# Mutating a nanobody against a Streptomyces DUF7848 protein

Our target was a DUF7848 domain-containing protein from Streptomyces: MSVRSRMQFVHWSLSIDPDDGTPAYEAACTTCDATSGPSADKRTPELWCLRHAGRTGHTGFRATITTLFRAAPLEGPRPP

The starting nanobody, numbered sequentially along its chain: QVQLVESGGGLVQPRGSLRLSCAASGFKSSIRVVSWYRQAPGKEREMVSTIWMGDGTTNYSDSVKGRFTISRDNAKNTVYLHMNSLKPEDTAVYYCNAIYRGITPWGQGTQVTVSS

The predicted pose of the binder on its target:
């Protein structure tokens, strides 16, 4: 079964990283490159965008949400 | 309880340098992100620099690129902001924050004053 092994061993699961998969939220102005910086609270960059638009008149923003995945093999290691 | 404490601020002449420290305590596992922000009188708080602790990726605002460097010392659980070529417009209270397990703790800030 070494390499014939050919049938069963490459099934993978993908999950949010159990160690710290919570999203990080950030917004950047597409006009001037200012950013809110990353935050654990999605409201922070949203409010930043509104304040930035009011102060500068810039209205375009790029939103970035970053999370972490972890892959694990389905057939090994075996569950206890 | 997680805590961030900034230090290293002070009065400095133009074109001078300072190193700010953000000392972290009470964290049980890796911090996801550490960022520096600043707020000058009469202005909104703005992002200065960010370091992503997993892969070391750094970002800087355009106003500080080439002059400021963010770095970390994992043995001391501390993030630094090395500020060079300081200008009067860098005068502000500097804050660090972190993203850690779904919360964003903040420090109390350290004053940097660049004399005109």
């Amino acid at each position: 079964m070494s390499v014939r092994s050919r049938m069963q061993f490459v099934h993978w699961s993908l999950s949010i990283d159990p160690d710290d998969g919570t999203p990080a939220y950030e917004a950047a102005c597409t006009t001037c490159d200012a950013t809110s910086g990353p935050s654990a609270d999605k409201r922070t960059p949203e409010l930043w965008c509104l304040r930035h638009a009011g102060r500068t008149g810039h209205t375009g923003f790029r939103a970035t949400i970053t999370t972490l995945f972890r892959a694990a093999p389905l057939e090994g290691p075996r569950p206890p | 309880q997680v805590q961030l404490v900034e230090s290293g601020g002070g009065l400095v002449q133009p074109r001078g340098s300072l190193r700010l420290s953000c000392a972290a305590s009470g964290f049980k596992s890796s911090i996801r992100v550490v960022s520096w922000y600043r707020q000058a009188p009469g202005k909104e708080r703005e992002m200065v620099s960010t370091i992503w602790m997993g892969d070391g990726t750094t970002n800087y605002s355009d106003s500080v690129k080439g002059r400021f460097t963010i770095s970390r010392d994992n043995a001391k659980n501390t993030v630094y902001l090395h500020m060079n070529s300081l200008k009067p417009e860098d005068t502000a209270v500097y804050y660090c924050n972190a993203i850690y397990r779904g919360i964003t703790p903040w420090g109390q800030g350290t004053q940097v004053t660049v004399s005109s």

Every structure and change in binding here came from prediction, not measurement.

## Arg32Ser

The predicted grip of the Arg32Ser mutant neither tightened nor loosened, so the starting design remained the incumbent. In CDR1, arginine had hydrogen-bonded to the backbone of target Thr22 and Thr66 and rested against Leu68. Serine gave that up but touched and hydrogen-bonded to target Asp20, which may have compensated.

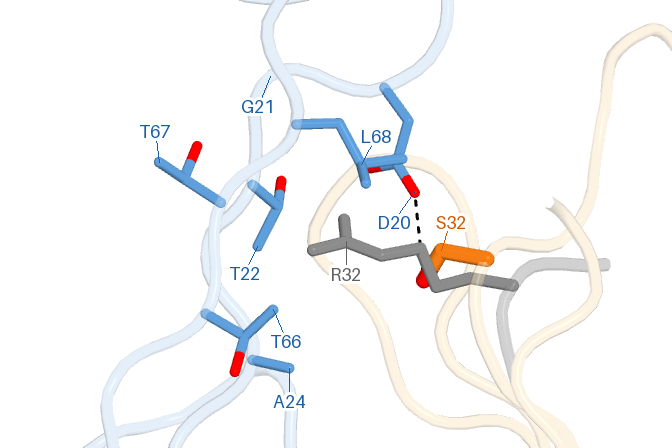
Arg32Ser near target Asp20, Thr22, Thr66 and Leu68, with the old side chain gray, the new one orange and target residues blue. Only one of the repeated predictions is pictured each time, with dashes for its possible hydrogen bonds; some don't hold up in repeat predictions, and the text doesn't count them.

## Thr50Ala/Gly102Ala/Thr104Tyr

Computed for Thr50Ala/Gly102Ala/Thr104Tyr: much weaker binding. The mutant had no reliable pose, so we had only the old contacts to go on. Thr50 in CDR2 had leaned on target Pro38, while in CDR3 Gly102 had grazed target Thr22 and Ala40, and Thr104 had hydrogen-bonded to the Ala40 backbone. Lost packing and a crowded CDR3 were both plausible causes.

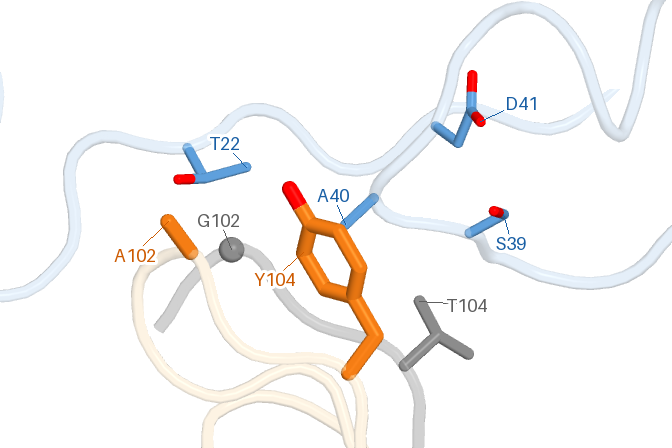
Thr104Tyr and Gly102Ala with target Thr22, Ser39, Ala40 and Asp41.

## Trp52Lys

Trp52Lys on the binder sent predicted binding far below the incumbent's, and left no trustworthy pose. This CDR2 tryptophan had covered target Ala24, Pro38 and Thr66. A flexible, charged lysine was presumably a poor substitute for a broad ring on that largely nonpolar patch.

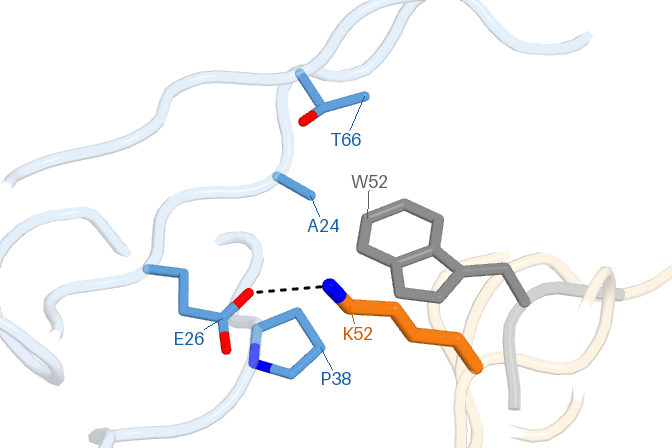
Trp52Lys with target Ala24, Glu26, Pro38 and Thr66.

## Thr104Ser

With Thr104Ser, predicted binding improved, and we had a new incumbent. Serine kept threonine's hydrogen bond to the backbone of target Ala40, while binder Arg101 lost its bond to the backbone of target Asp19. Shedding a methyl group may have eased the fit, but the contacts did not explain the gain.

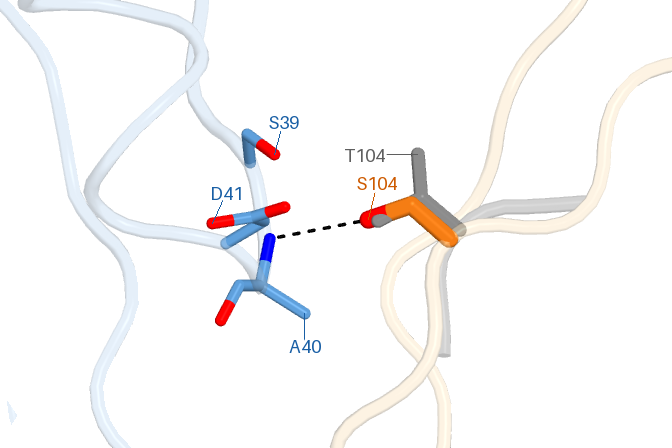
Thr104Ser with target Ser39, Ala40 and Asp41.

## Arg32Asn/Val33Trp/Ile99Val

The predicted outcome for Arg32Asn/Val33Trp/Ile99Val, against the incumbent, was a loss. Asparagine kept a hydrogen bond to the backbone of target Asp20 but lacked arginine's reach to Thr22, Thr66 and Leu68. Trp33 in CDR1 lay on target Pro38, as valine had, and Val99 in CDR3 traded target Ala24 for Ala40. Binder Trp52 also left target Ala24, Pro38 and Thr66 for Leu68. With so much moving, we could not blame one mutation.

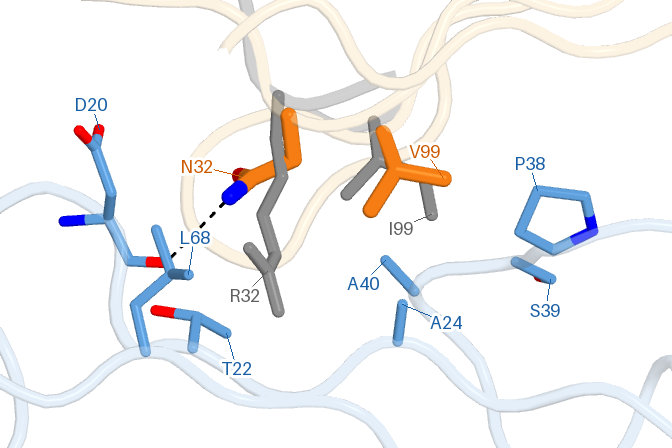
Arg32Asn and Ile99Val with target Asp20, Thr22, Ala24, Pro38 and Leu68.

## Val33Trp/Ile99Val/Tyr100Trp

The modelled grip of the Val33Trp/Ile99Val/Tyr100Trp mutant tightened, and all three mutations joined Ser104 in the incumbent. This time Trp33 spread across target Ala24, Pro38 and Thr66, the patch that binder Trp52 had originally covered, while Trp52 settled against target Leu68. The smaller Val99 released target Ala24 but held Pro38 and Ser39, perhaps making room for the ring.

Trp100 only brushed target Asp20, where tyrosine had made no lasting contact, and binder Arg101 regained the backbone of target Asp19. Notice that this mutant differed from the previous one in both keeping Arg32 and adding Trp100.

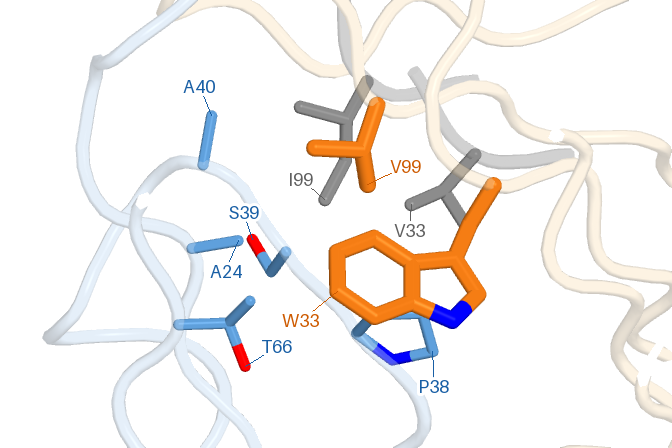
Ile99Val and Val33Trp with target Ala24, Pro38, Ser39, Ala40 and Thr66.

## Arg32Asn

Computed for Arg32Asn alone: far weaker binding. Arginine had by now formed a salt bridge with target Asp20, alongside its bonds to the Thr22 and Thr66 backbone and its packing on Leu68. Asparagine managed only a hydrogen bond to Asp20, and binder Trp33 slipped off target Ala24 and Thr66. Why had serine been tolerated earlier? Possibly arginine mattered more once it had a neighboring tryptophan to hold in place.

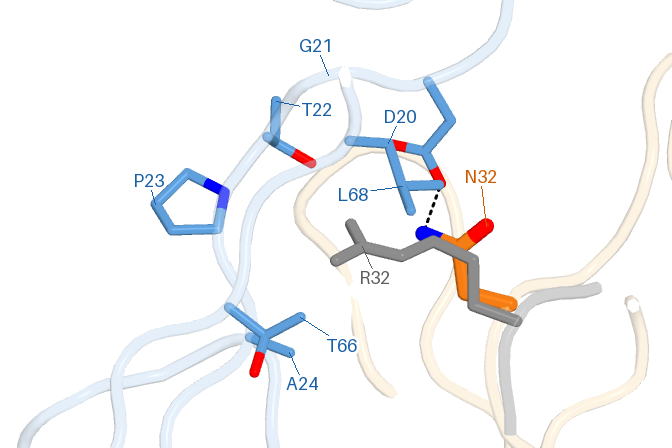
Arg32Asn with target Asp20, Thr22, Ala24, Thr66 and Leu68.

## Ser35Val/Val99Ile/Ser104Pro

Ser35Val/Val99Ile/Ser104Pro drove predicted binding well below the incumbent's, with no dependable pose. Ser35 in CDR1 had skimmed target Pro38, and Val99 had sat on Pro38 and Ser39, so larger side chains may have crowded that loop. Proline, having neither a hydroxyl nor a backbone NH, could not donate a hydrogen bond to target Ala40. We could not separate these effects.

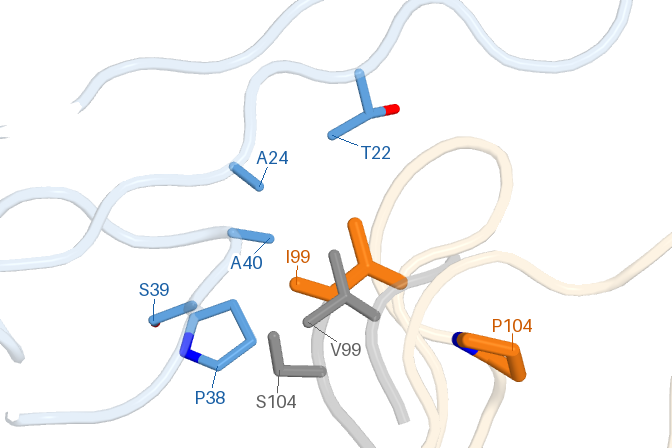
Val99Ile and Ser104Pro with target Ala24, Pro38, Ser39 and Ala40.

## Arg32Tyr/Ser35Arg/Ser104Pro

As for Arg32Tyr/Ser35Arg/Ser104Pro, predicted binding suffered badly, and the pose was again uncertain. Tyrosine could not supply arginine's charge to target Asp20, the new Arg35 put a long, charged chain near target Pro38, and proline again replaced the serine bonded to target Ala40. Any of these might have sufficed.

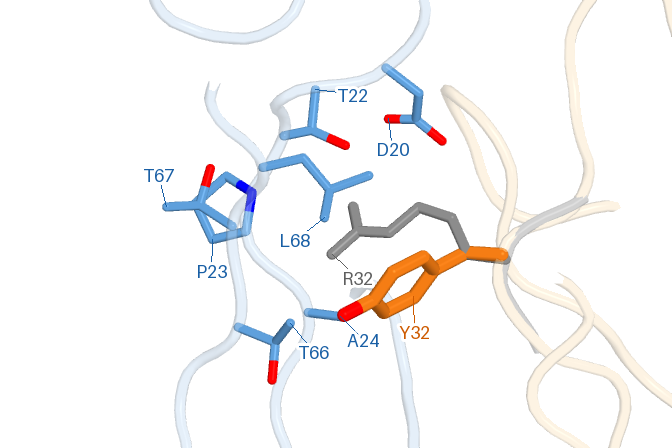
Arg32Tyr, laid onto the earlier design's pose, with target Asp20, Thr22, Thr66 and Leu68.

## Arg32Ile/Thr50Tyr/Arg101Tyr

The computed outcome for Arg32Ile/Thr50Tyr/Arg101Tyr was a heavy loss against the incumbent, and no convincing pose emerged. Arg101 in CDR3 had hydrogen-bonded to target Asp19 and Asp20, so replacing it along with Arg32 removed both positive charges from beside that acidic loop. Tyrosine may also have been too bulky where Thr50 had met target Pro38.

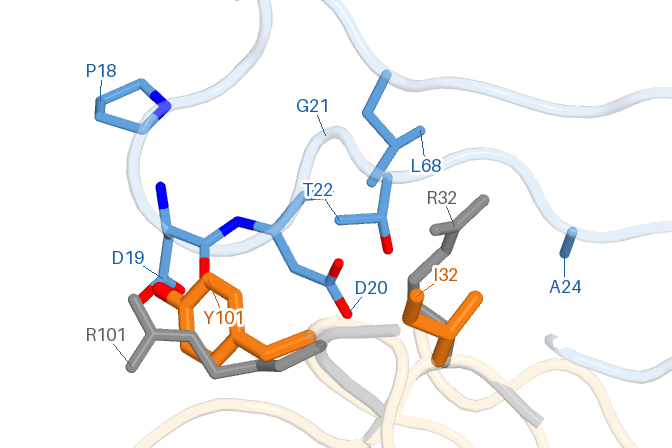
Arg101Tyr and Arg32Ile, laid onto the earlier design's pose, with target Asp19, Asp20, Thr22 and Leu68.

## Val34Thr/Trp52Phe/Gly54Val

The predicted grip of the Val34Thr/Trp52Phe/Gly54Val mutant tightened, making it the incumbent. Position 34 in CDR1 had no persistent target contact before or after. In CDR2, Phe52 merely grazed target Leu68, where tryptophan had packed, and Val54 added a faint touch there that glycine had lacked. Farther off, framework Glu44 gained a salt bridge to Arg55 on a target helix.

The local contacts hardly explained the gain. Position 52 could probably afford a smaller ring because binder Trp33 had taken over its original job.

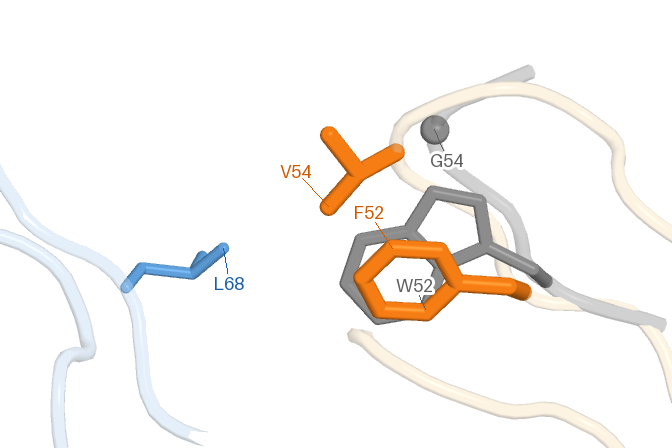
Trp52Phe and Gly54Val with target Leu68.

## Arg101Lys

Computed for Arg101Lys: essentially unaltered binding, so Arg101 stayed. Lysine lost the hydrogen bond to the backbone of target Asp19, but still lay against Asp20 and bonded to it through its own backbone. That suggested the Asp19 bond was dispensable, at least with a long, positive side chain in place.

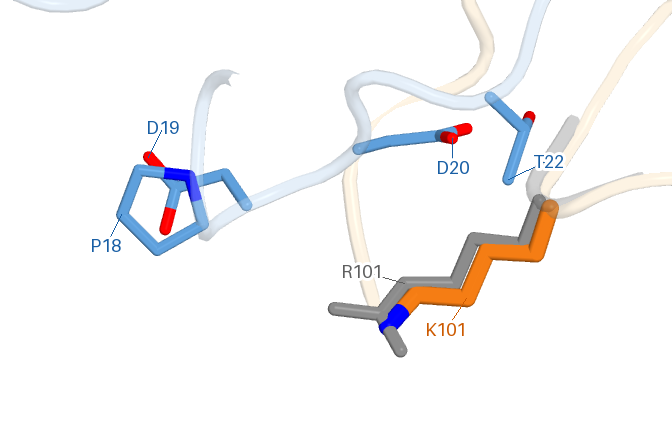
Arg101Lys with target Pro18, Asp19, Asp20 and Thr22.

## Phe52Leu/Gly102Ser/Ser104Glu

Phe52Leu/Gly102Ser/Ser104Glu put predicted binding sharply down on the incumbent. Leu52 lost the light touch on target Leu68, Ser102 lost glycine's backbone hydrogen bond to target Thr22, and Glu104 bonded to target Ser39 instead of Ala40. The binder's Arg32 and Arg101 also stopped packing against target Leu68 and Asp20, respectively. Larger side chains may have displaced CDR3, though no mutation was tested alone.

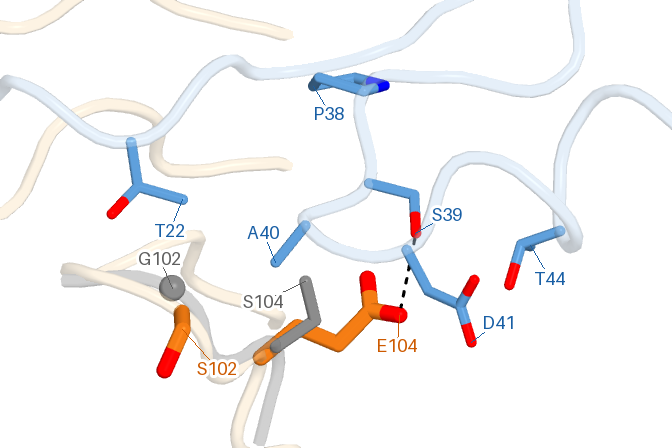
Ser104Glu and Gly102Ser with target Thr22, Ser39, Ala40 and Asp41.

## Ser35Val/Asn59Leu/Arg101His

With Ser35Val/Asn59Leu/Arg101His, modelled binding suffered greatly, and the pose could not be trusted. Ser35 and CDR2's Asn59 had only skirted target Pro38 and Thr35, respectively. Histidine, shorter and mostly neutral, may have served the target's Asp19 and Asp20 less well than arginine or lysine. But Ser35Val had appeared in an earlier large loss, so it was also a suspect.

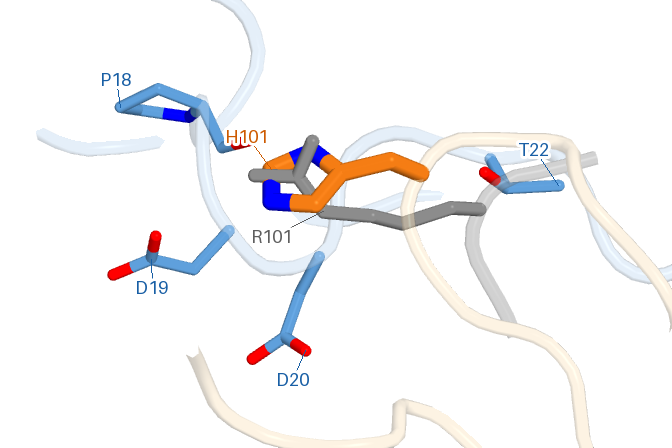
Arg101His with target Pro18, Asp19, Asp20 and Thr22.

## Ser29Arg

The predicted outcome for Ser29Arg, compared with the incumbent, was a wash, and Ser29 stayed. This CDR1 serine had scarcely reached target Asp19, whereas arginine packed against it and formed a salt bridge. An ion pair at the rim may gain little over what both partners already get from water.

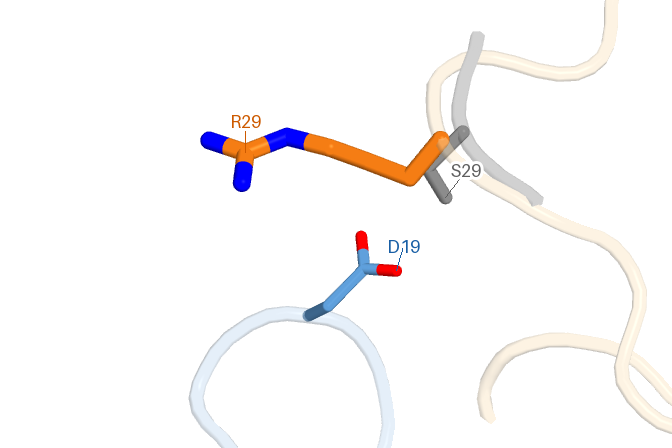
Ser29Arg with target Asp19.

## Arg32Leu/Asn97Thr/Ser104Lys

The predicted grip of the Arg32Leu/Asn97Thr/Ser104Lys mutant loosened drastically, leaving no credible pose. Leucine could reproduce neither arginine's salt bridge to target Asp20 nor its hydrogen bonds to Thr22. In CDR3, Asn97 had only brushed target Pro38, and lysine was far longer than the serine beside target Ala40. The loss fit earlier results at binder positions 32 and 104 without isolating either.

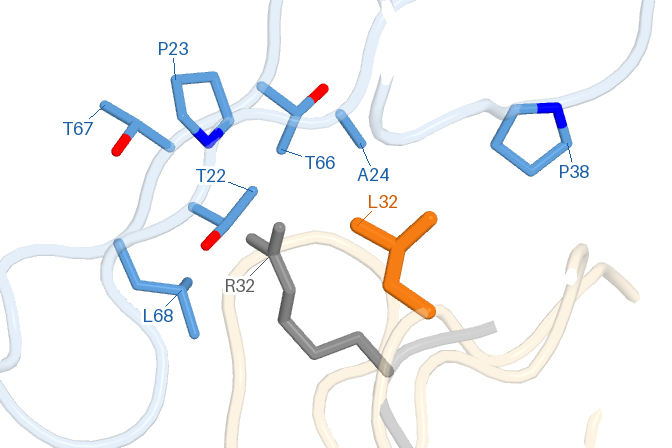
Arg32Leu with target Thr22, Ala24, Thr66 and Leu68.

## What the predictions favored

The best design carried Val33Trp/Val34Thr/Trp52Phe/Gly54Val/Ile99Val/Tyr100Trp/Thr104Ser. Its predicted binding was far better than the starting design's, and its interface was modelled with confidence.

Its sequence: QVQLVESGGGLVQPRGSLRLSCAASGFKSSIRWTSWYRQAPGKEREMVSTIFMVDGTTNYSDSVKGRFTISRDNAKNTVYLHMNSLKPEDTAVYYCNAVWRGISPWGQGTQVTVSS

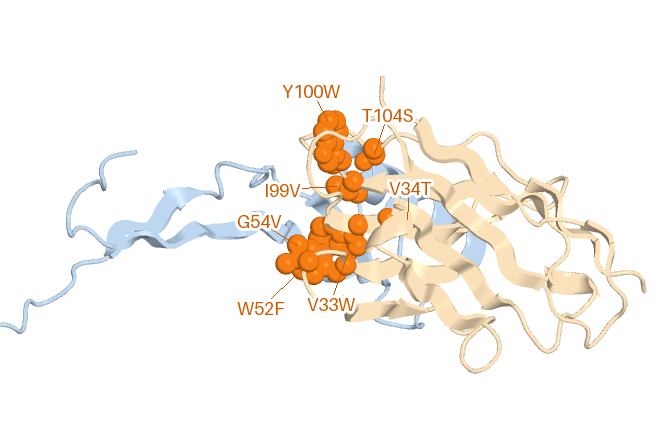
The final complex, with the target pale blue, the binder pale orange and side chains that differ from the start as orange spheres.

So what did this target want? First, the predictions favored an aromatic ring over its Ala24, Pro38 and Thr66, supplied in the end by binder Trp33, with compact Thr50 and Val99 also against Pro38. Second, they favored positive side chains at its acidic loop: binder Arg32 to reach Asp20, Thr22 and Leu68, and arginine or lysine at binder position 101. Third, they favored a slim CDR3, with Gly102 bonded to target Thr22 and Ser104 to the Ala40 backbone. The framework added a hydrogen bond from Tyr37 to target Ser36, and salt bridges from Glu44 and Lys65 to target Arg55 and Asp33, though none was tested by mutation.

The predictions argued against putting lysine in place of the ring covering the nonpolar patch, and against replacing Arg32 once Trp33 was present. Larger residues at binder positions 35, 102 and 104 were also disfavored, though only ever in combination with other mutations. An extra salt bridge to target Asp19 brought no predicted benefit.